The target was the ribonuclease VapC22 from Mycobacterium tuberculosis: MTTVLLDSHVAYWWSAEPQRLSMAASQAIEHADELAVAAISWFELAWLAEQERIQLAIPVLSWLQQLAEHVRTVGITPSVAATAVALPSSFPGDPADRLIYATAIEHGWRLVTKDRRLRSHRHPRPVTVW

The starting design was a 77-residue minibinder: SAEEELRADLASARAKARHLRRLKREAREARRRGGEDGALRERYLRHAVRFSAKMMERFLYRKYGSRELVEAFRAQV

Predicted starting complex, target first:
């Protein structure tokens, strides 16, 4: 069973603007058995959906609830939190980025993200896909 | 009013249907280009169309309880 973690923008693009995904991101998503989002991503998704109300054409809450039926929401565990804090100071300081990346590490999942700062971080195994 | 709200929702549904038809055209173009990349792009676009259409259908049915409104939207896509 293959699970792939989506960052907030990728989850939005996957559901609403699929033409904006890279070929590699599209392949990773298509080949995965399960898609996951970190719980913190729902705040960012709500913000994005509100900014794109016309594009979505349905109420933001309806869109969020329906999207949630298609992905696994993953919470913050003590181990995820510890890993997020332990990321080096060169890693982006934003708590959401740290928690999302740490979630991928702790579960052994690939993280689909366009963010260059996350993609440029060196980890013993490949983590990001774009 | 309830009537005004329904009109607005139907206008949004029509706009969404137009967008989904554009994506269907893009999917056909990707198929014409061919190759492994074209086939993947086509499947991806068609999946996105089905996903988005289902979201609108569920919204209409949950809000209005009307199979007629759902079928009318489906016919536009």
């Amino acid at each position: 069973m293959t699970t792939v973690l989506l960052d907030s923008h990728v989850a939005y693009w996957w559901s609403a603007e699929p033409q904006r995904l890279s070929m590699a991101a599209s392949q990773a998503i298509e080949h995965a058995d399960e898609l996951a989002v970190a719980a913190i991503s729902w705040f960012e998704l709500a913000w994005l959906a509100e900014q794109e109300r016309i594009q979505l054409a349905i109420p933001v809450l309806s869109w969020l609830q329906q999207l949630a039926e298609h992905v696994r929401t993953v919470g913050i565990t003590p181990s995820v939190a510890a890993t997020a804090v332990a990321l080096p100071s060169s890693f982006p300081g934003d708590p959401a980025d740290r928690l999302i990346y740490a979630t991928a590490i702790e579960h052994g999942w690939r993280l689909v993200t366009k963010d260059r700062r996350l993609r440029s971080h060196r980890h013993p195994r490949p983590v990001t896909v774009w | 009013s309830a009537e005004e709200e329904l009109r607005a929702d139907l206008a949004s549904a029509r706009a969404k249907a137009r967008h989904l038809r554009r994506l269907k055209r893009e999917a056909r173009e990707a198929r014409r280009r061919g190759g492994e990349d074209g086939a993947l792009r086509e499947r991806y676009l068609r999946h996105a169309v089905r996903f988005s259409a289902k979201m609108m259908e569920r919204f209409l049915y949950r809000k209005y309880g009307s199979r007629e409104l759902v079928e009318a939207f489906r016919a536009q896509v």

The site was a largely helical surface of the target. One side comprised W14 to E30, including P18, M23 and S26. The other comprised a nonpolar loop, A57 to P59, and the helix bearing W63, Q66, L67, E69 and H70. The binder's second helix spanned both sides, while its first helix touched the target near A57. All structures were predictions, and every effect on binding was judged from the score of a computed interface rather than measured. Each variant was compared with its parent, the best design up to that point.

Variant 1 changed K to L at position 16 in the first helix and F to Y at position 59 in the second. It was superior by the score and became the parent. Binder L16 still lay against target A57, although the lysine's contact with target L56 and hydrogen bond to the Q55 backbone were gone. Binder Y59 covered target I58 and P59 as phenylalanine had, and binder H19 moved its hydrogen bond from target Q55 to the A16 backbone. A nonpolar neighbour may suit A57, but neither mutation was tested alone.

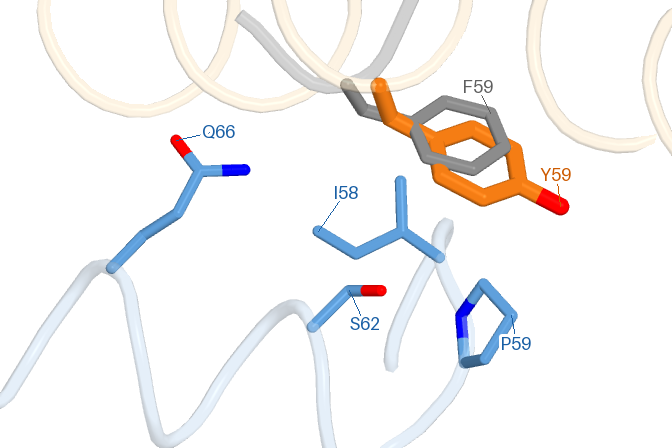
F to Y at binder position 59, with the old side chain in gray, the new one in orange and target I58, P59, S62 and Q66 in blue. These views use one predicted model apiece and draw its polar contacts as dashes; some don't hold up in repeat predictions, and the text doesn't count them.

Variant 2, with H to V at position 19 and M to V at position 55, scored about level with the parent and was not kept. Binder V19 made no consistent contact, giving up the hydrogen bond to target A16. Binder V55 still touched target W63 and Q66, and gained I58 and S62 while losing L67 and a backbone hydrogen bond to Q66. Gains and losses may have balanced.

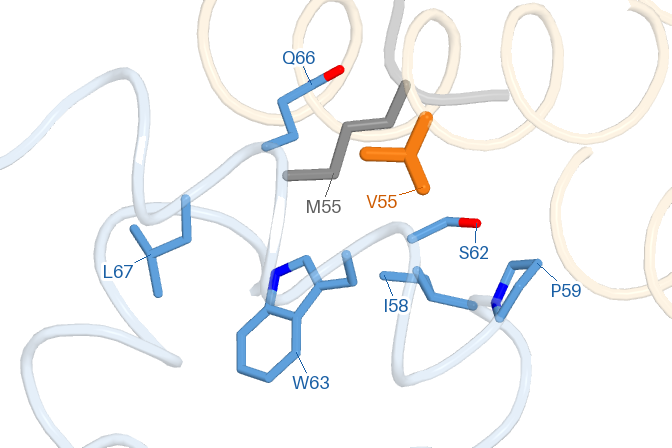
M to V at position 55, with target I58, S62, W63, Q66 and L67.

The single mutation M to I at position 56 made variant 3 inferior by the score. The parent's methionine rested on A57 and I58 of the target loop, whereas the variant could not be placed reliably on the target. Isoleucine is also hydrophobic, but it branches near the backbone and may have lacked the necessary reach and flexibility.

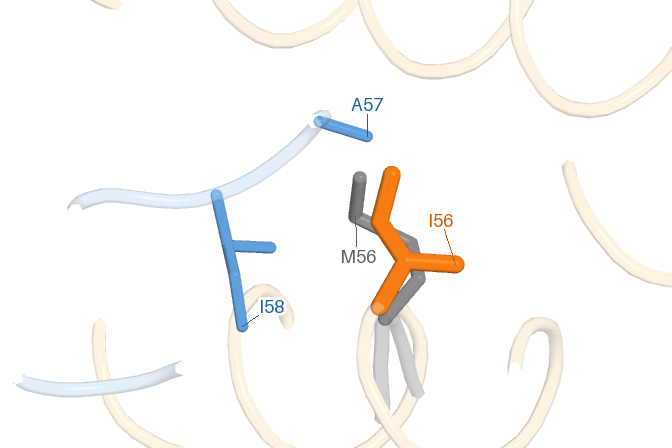
M to I at position 56, beside target A57 and I58.

In variant 4, R to E at position 58 left the score essentially unchanged, and the parent stood. The arginine had touched target Q66 and formed a salt bridge with E69; the glutamate instead put a negative charge near that acidic residue. Tolerance of this reversal suggested that the salt bridge contributed little, as is common for ion pairs exposed to water.

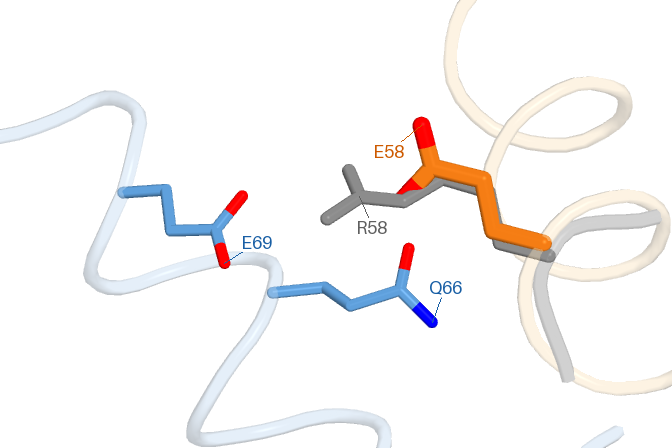
R to E at position 58, near target Q66 and E69.

Variant 5 combined L to H at position 16 with M to L at position 56 and was inferior to the parent. Binder H16 remained against target A57, but L56 only grazed target A57 and I58, and binder S52 lost its hydrogen bond to the target S15 backbone. This agreed with a need for methionine's reach at position 56, although the more polar histidine may also have cost something.

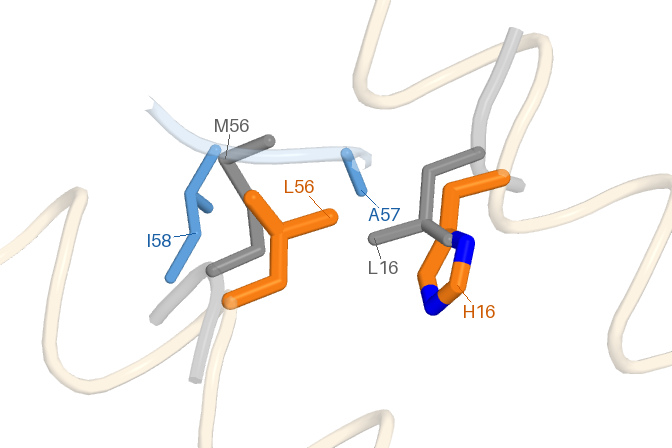
M to L at position 56 and L to H at position 16, with target A57 and I58.

Changing S to L at position 12 gave variant 6, which was far inferior by the score. This first-helix serine had only brushed target A57, yet with leucine no dependable complex was predicted. A light contact need not imply spare room, and the larger side chain may have crowded the loop.

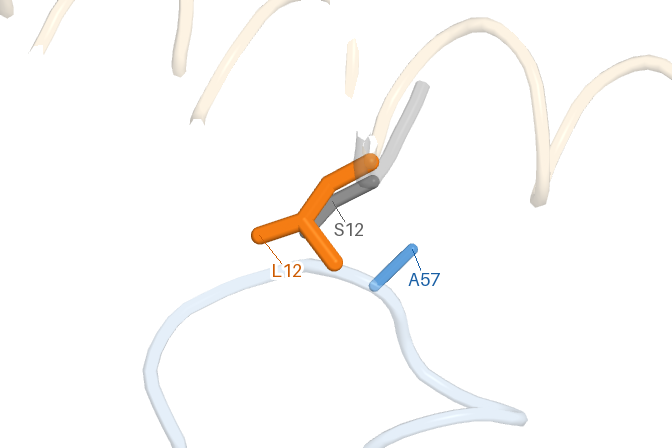
S to L at position 12, beside target A57.

Variant 7 carried D to N at position 37 and M to L at position 55, and its score was inferior. In the parent, binder D37 touched target M23, and binder M55 lay among target W63, Q66 and L67. The variant's placement was uncertain, so its contacts could not show which of these conservative mutations mattered.

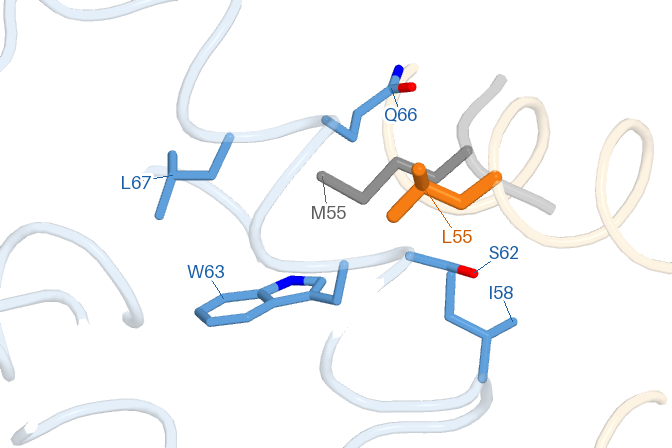
M to L at position 55, with target I58, W63, Q66 and L67.

With R to E at position 41 and S to Y at position 52, variant 8 was far inferior. It had no reliable binding geometry. Binder R41 had made only glancing contact with target Q19, whereas binder S52 had hydrogen-bonded to the target S15 backbone. A serine that close to the main chain probably left little space for a ring, though the charge reversal could have contributed.

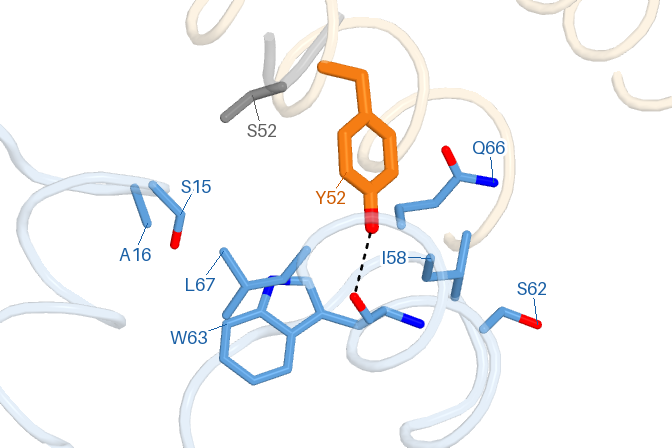
S to Y at position 52, with target S15, A16, I58 and W63 among the residues drawn.

Variant 9 changed only M to W at position 55 and proved inferior by the score. Methionine's fit against target W63, Q66 and L67 gave way to an uncertain complex. A large, rigid indole may have been unable to follow a surface to which a flexible chain could adapt.

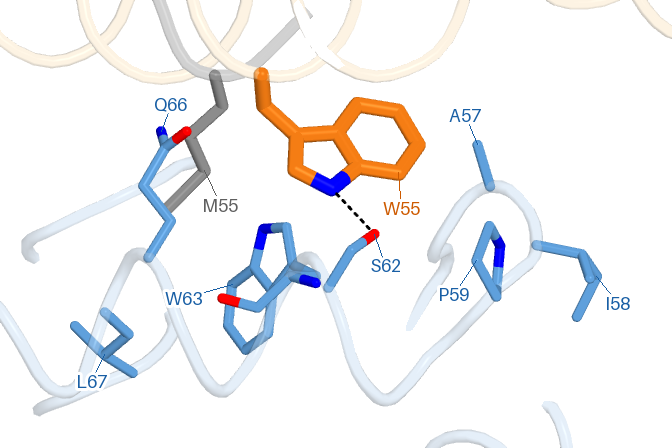
M to W at position 55, near target I58, S62, W63, Q66 and L67.

Variant 10 paired L to I at position 16 with Y to L at position 44. It was far superior by the score, and both mutations were carried forward. Binder I16 kept the contact with target A57. Binder Y44 had touched target W14, P18, L21, I29 and E30 and hydrogen-bonded to the backbone of S26 and E30, whereas L44 touched only target S26. Meanwhile, binder R41 gained a hydrogen bond to S26. The smaller residue may have let the second helix settle more favorably, although the isoleucine's share of the gain was not separated.

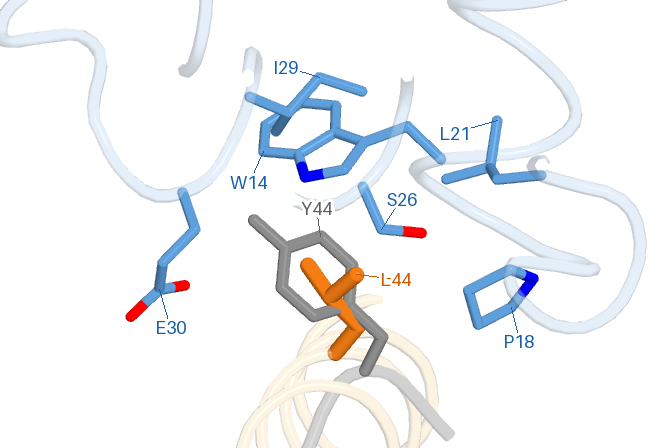
Y to L at position 44, with target W14, P18, L21, S26, I29 and E30.

R to H at position 41 and A to Y at position 48 together left variant 11 far inferior to the new parent. Binder R41 had lain against target M23 and hydrogen-bonded to S26 and the L21 backbone, while binder A48 sat on target P18. No trustworthy arrangement was found for the variant. Histidine may have been too short to replace arginine, tyrosine too large to replace alanine, or both.

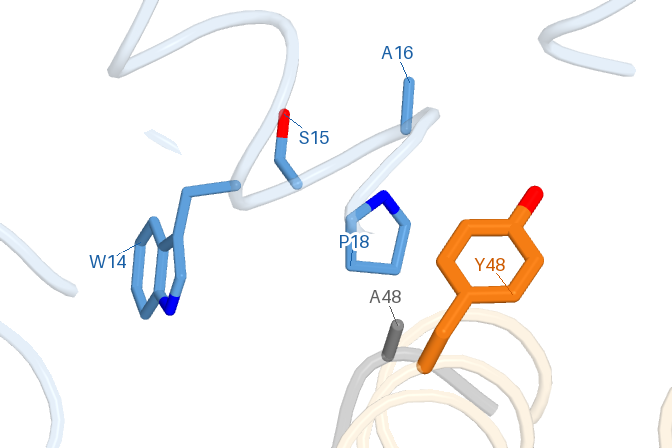
A to Y at position 48, near target W14, S15, A16 and P18.

Variant 12, bearing D to M at position 37 and K to N at position 54, was inferior by the score. Binder M37 kept target M23 and added Q27, and binder N54 hydrogen-bonded to target Q66, which the lysine had scarcely reached. These added contacts did not explain the decline. Asparagine's weaker preference for helices was one possible cause.

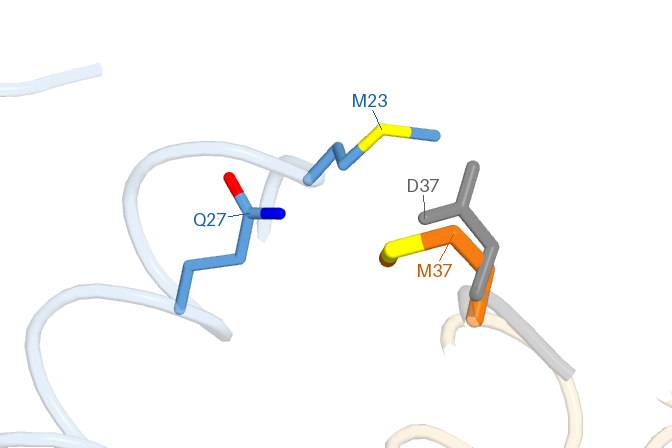
D to M at position 37, beside target M23 and Q27.

The single mutation F to L at position 51 made variant 13 superior by the score, and it became the parent. The phenylalanine had touched target S15, Q66, L67 and H70; the leucine touched W14, S15 and H70. One helical turn away, binder M55 regained target L67 and released I58. A smaller aliphatic residue apparently fitted better between target W14 and H70 and allowed its neighbour to repack.

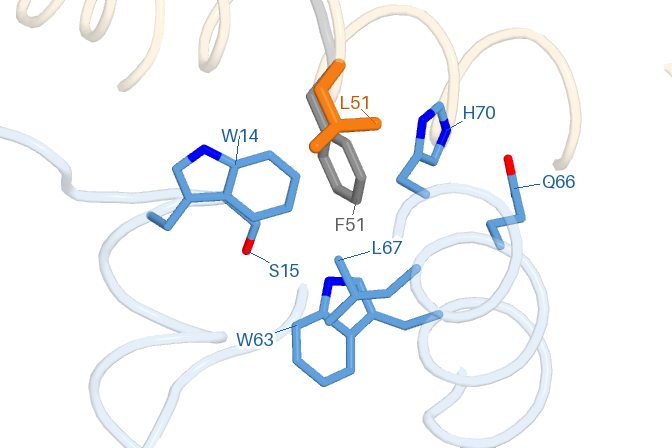
F to L at position 51, with target W14, S15, Q66, L67 and H70.

Variant 14 introduced L to P at position 23 and L to R at position 40, and was far inferior. Binder R40 preserved the leucine's contacts with target S26, Q27 and E30 and added a salt bridge to E30. Binder P23, however, lost the leucine's faint contacts, and its first-helix neighbours H19 and E26 lost their hold on target A16 and Q19, respectively. Proline cannot donate a backbone hydrogen bond and probably disturbed that helix, though a cost from the arginine could not be excluded.

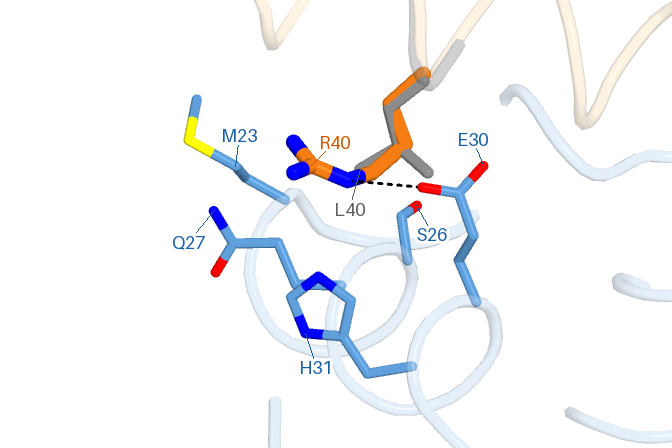
L to R at position 40, near target M23, S26, Q27 and E30.

For variant 15, L to K at position 44 and A to Q at position 48 gave a far inferior score. The parent's residues had rested on target S26 and P18, respectively, and the variant had no well-defined position on the target. Both mutations put longer, polar chains at nonpolar binder positions, where crowding or the cost of shedding water could have interfered.

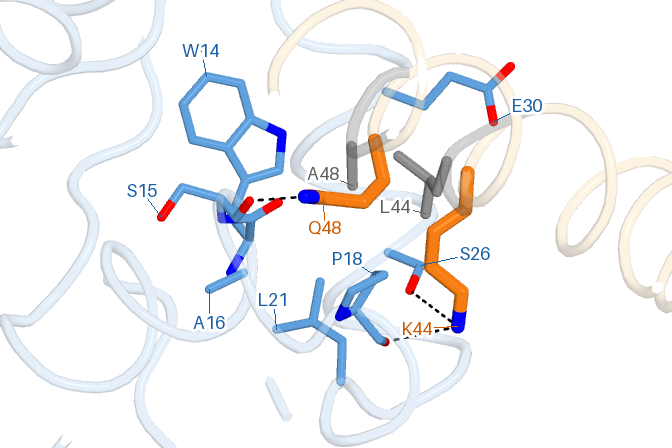
L to K at position 44 and A to Q at position 48, with target W14, P18, L21, S26 and E30.

Variant 16 changed L to Y at position 51 and S to F at position 52. By the score it was far inferior, and its complex could not be modelled with confidence. Two rings now occupied the stretch that had faced target W14, S15 and H70, and phenylalanine could not supply serine's hydrogen bond to the S15 backbone. As in variant 8, excess bulk at position 52 was plausible but not isolated.

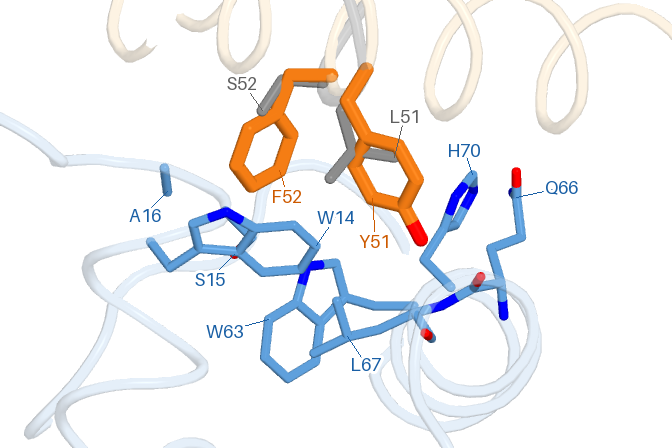
L to Y at position 51 and S to F at position 52, laid onto the parent's pose near target W14, S15, A16, W63 and H70.

Variant 17 combined L to H at position 23 with L to Y at position 51 and was also far inferior. Binder H23 gained a hydrogen bond to the target A16 backbone. Binder Y51 left target W14, lay against L67 and hydrogen-bonded to its backbone, while binder M55 lost L67. This partly reversed the repacking in variant 13, again suggesting that a ring suited position 51 less well than leucine, although the histidine may have shared responsibility.

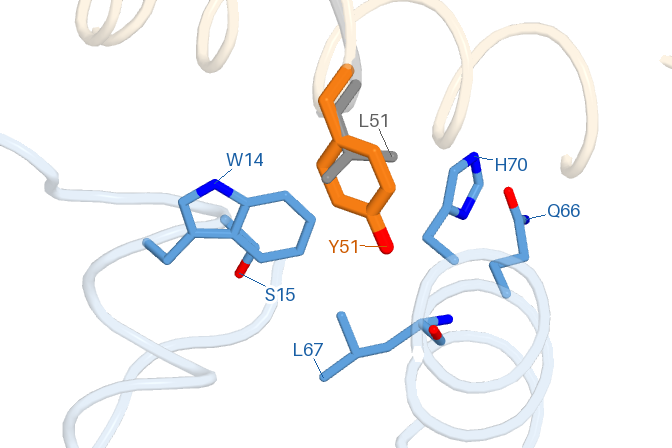
L to Y at position 51, with target W14, S15, Q66, L67 and H70.

In variant 18, L to F at position 44 was far inferior to the parent by the score. The ring kept target S26 and reached W14, P18, L21, I29 and E30, much as tyrosine had. Elsewhere, binder E26 lost target Q19 and binder H47 lost target W14. Because this mutation stood alone, it showed a predicted preference for leucine despite the ring's wider contacts, perhaps because an aromatic group kept the rest of the binder from seating well.

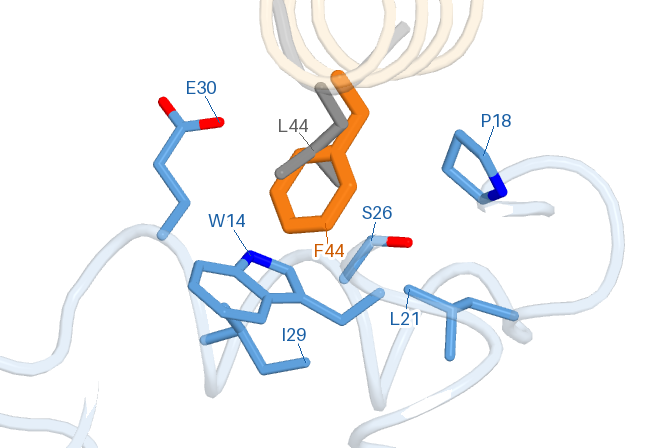
L to F at position 44, with target W14, P18, L21, S26, I29 and E30.

The best design overall was variant 13: SAEEELRADLASARAIARHLRRLKREAREARRRGGEDGALRERLLRHAVRLSAKMMERYLYRKYGSRELVEAFRAQV

It differed from the start by K to I at position 16, Y to L at position 44, F to L at position 51 and F to Y at position 59. It was far superior to the start by the score, and its interface was predicted with confidence.

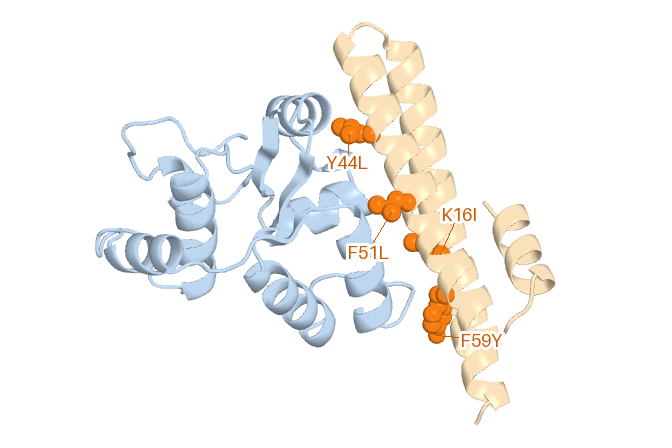
The whole final complex, with the target in pale blue, the binder in pale orange and the side chains that differ from the start as orange spheres.

The predictions favored a binder whose second helix presented modestly sized side chains to the middle of the site. The clearest preferences were for leucine over an aromatic residue at position 44, against target S26, and at position 51, against target W14, S15 and H70. Small residues appeared to suit position 48, where alanine met target P18, and position 52, where serine bonded to the target S15 backbone, though both were changed only in double mutants. The same caution applied to binder R41 and its hydrogen bonds to target L21 and S26.

On the other side of the site, the predictions favored methionine at position 56, against target A57 and I58. Methionine also served at position 55, against target W63, Q66 and L67, where valine was tolerated in a double mutant and tryptophan was disfavored. Binder I16 and Y59 completed the cover of the nonpolar loop, with serine preferred over leucine at position 12. The salt bridge from binder R58 to target E69 appeared dispensable. The models argued against bulky residues at positions 12, 48 and 52, rings at 44 and 51, and probably proline within the first helix. On this surface, added contacts were a poor guide to predicted binding, and side chains of fitting size and shape seemed to matter more.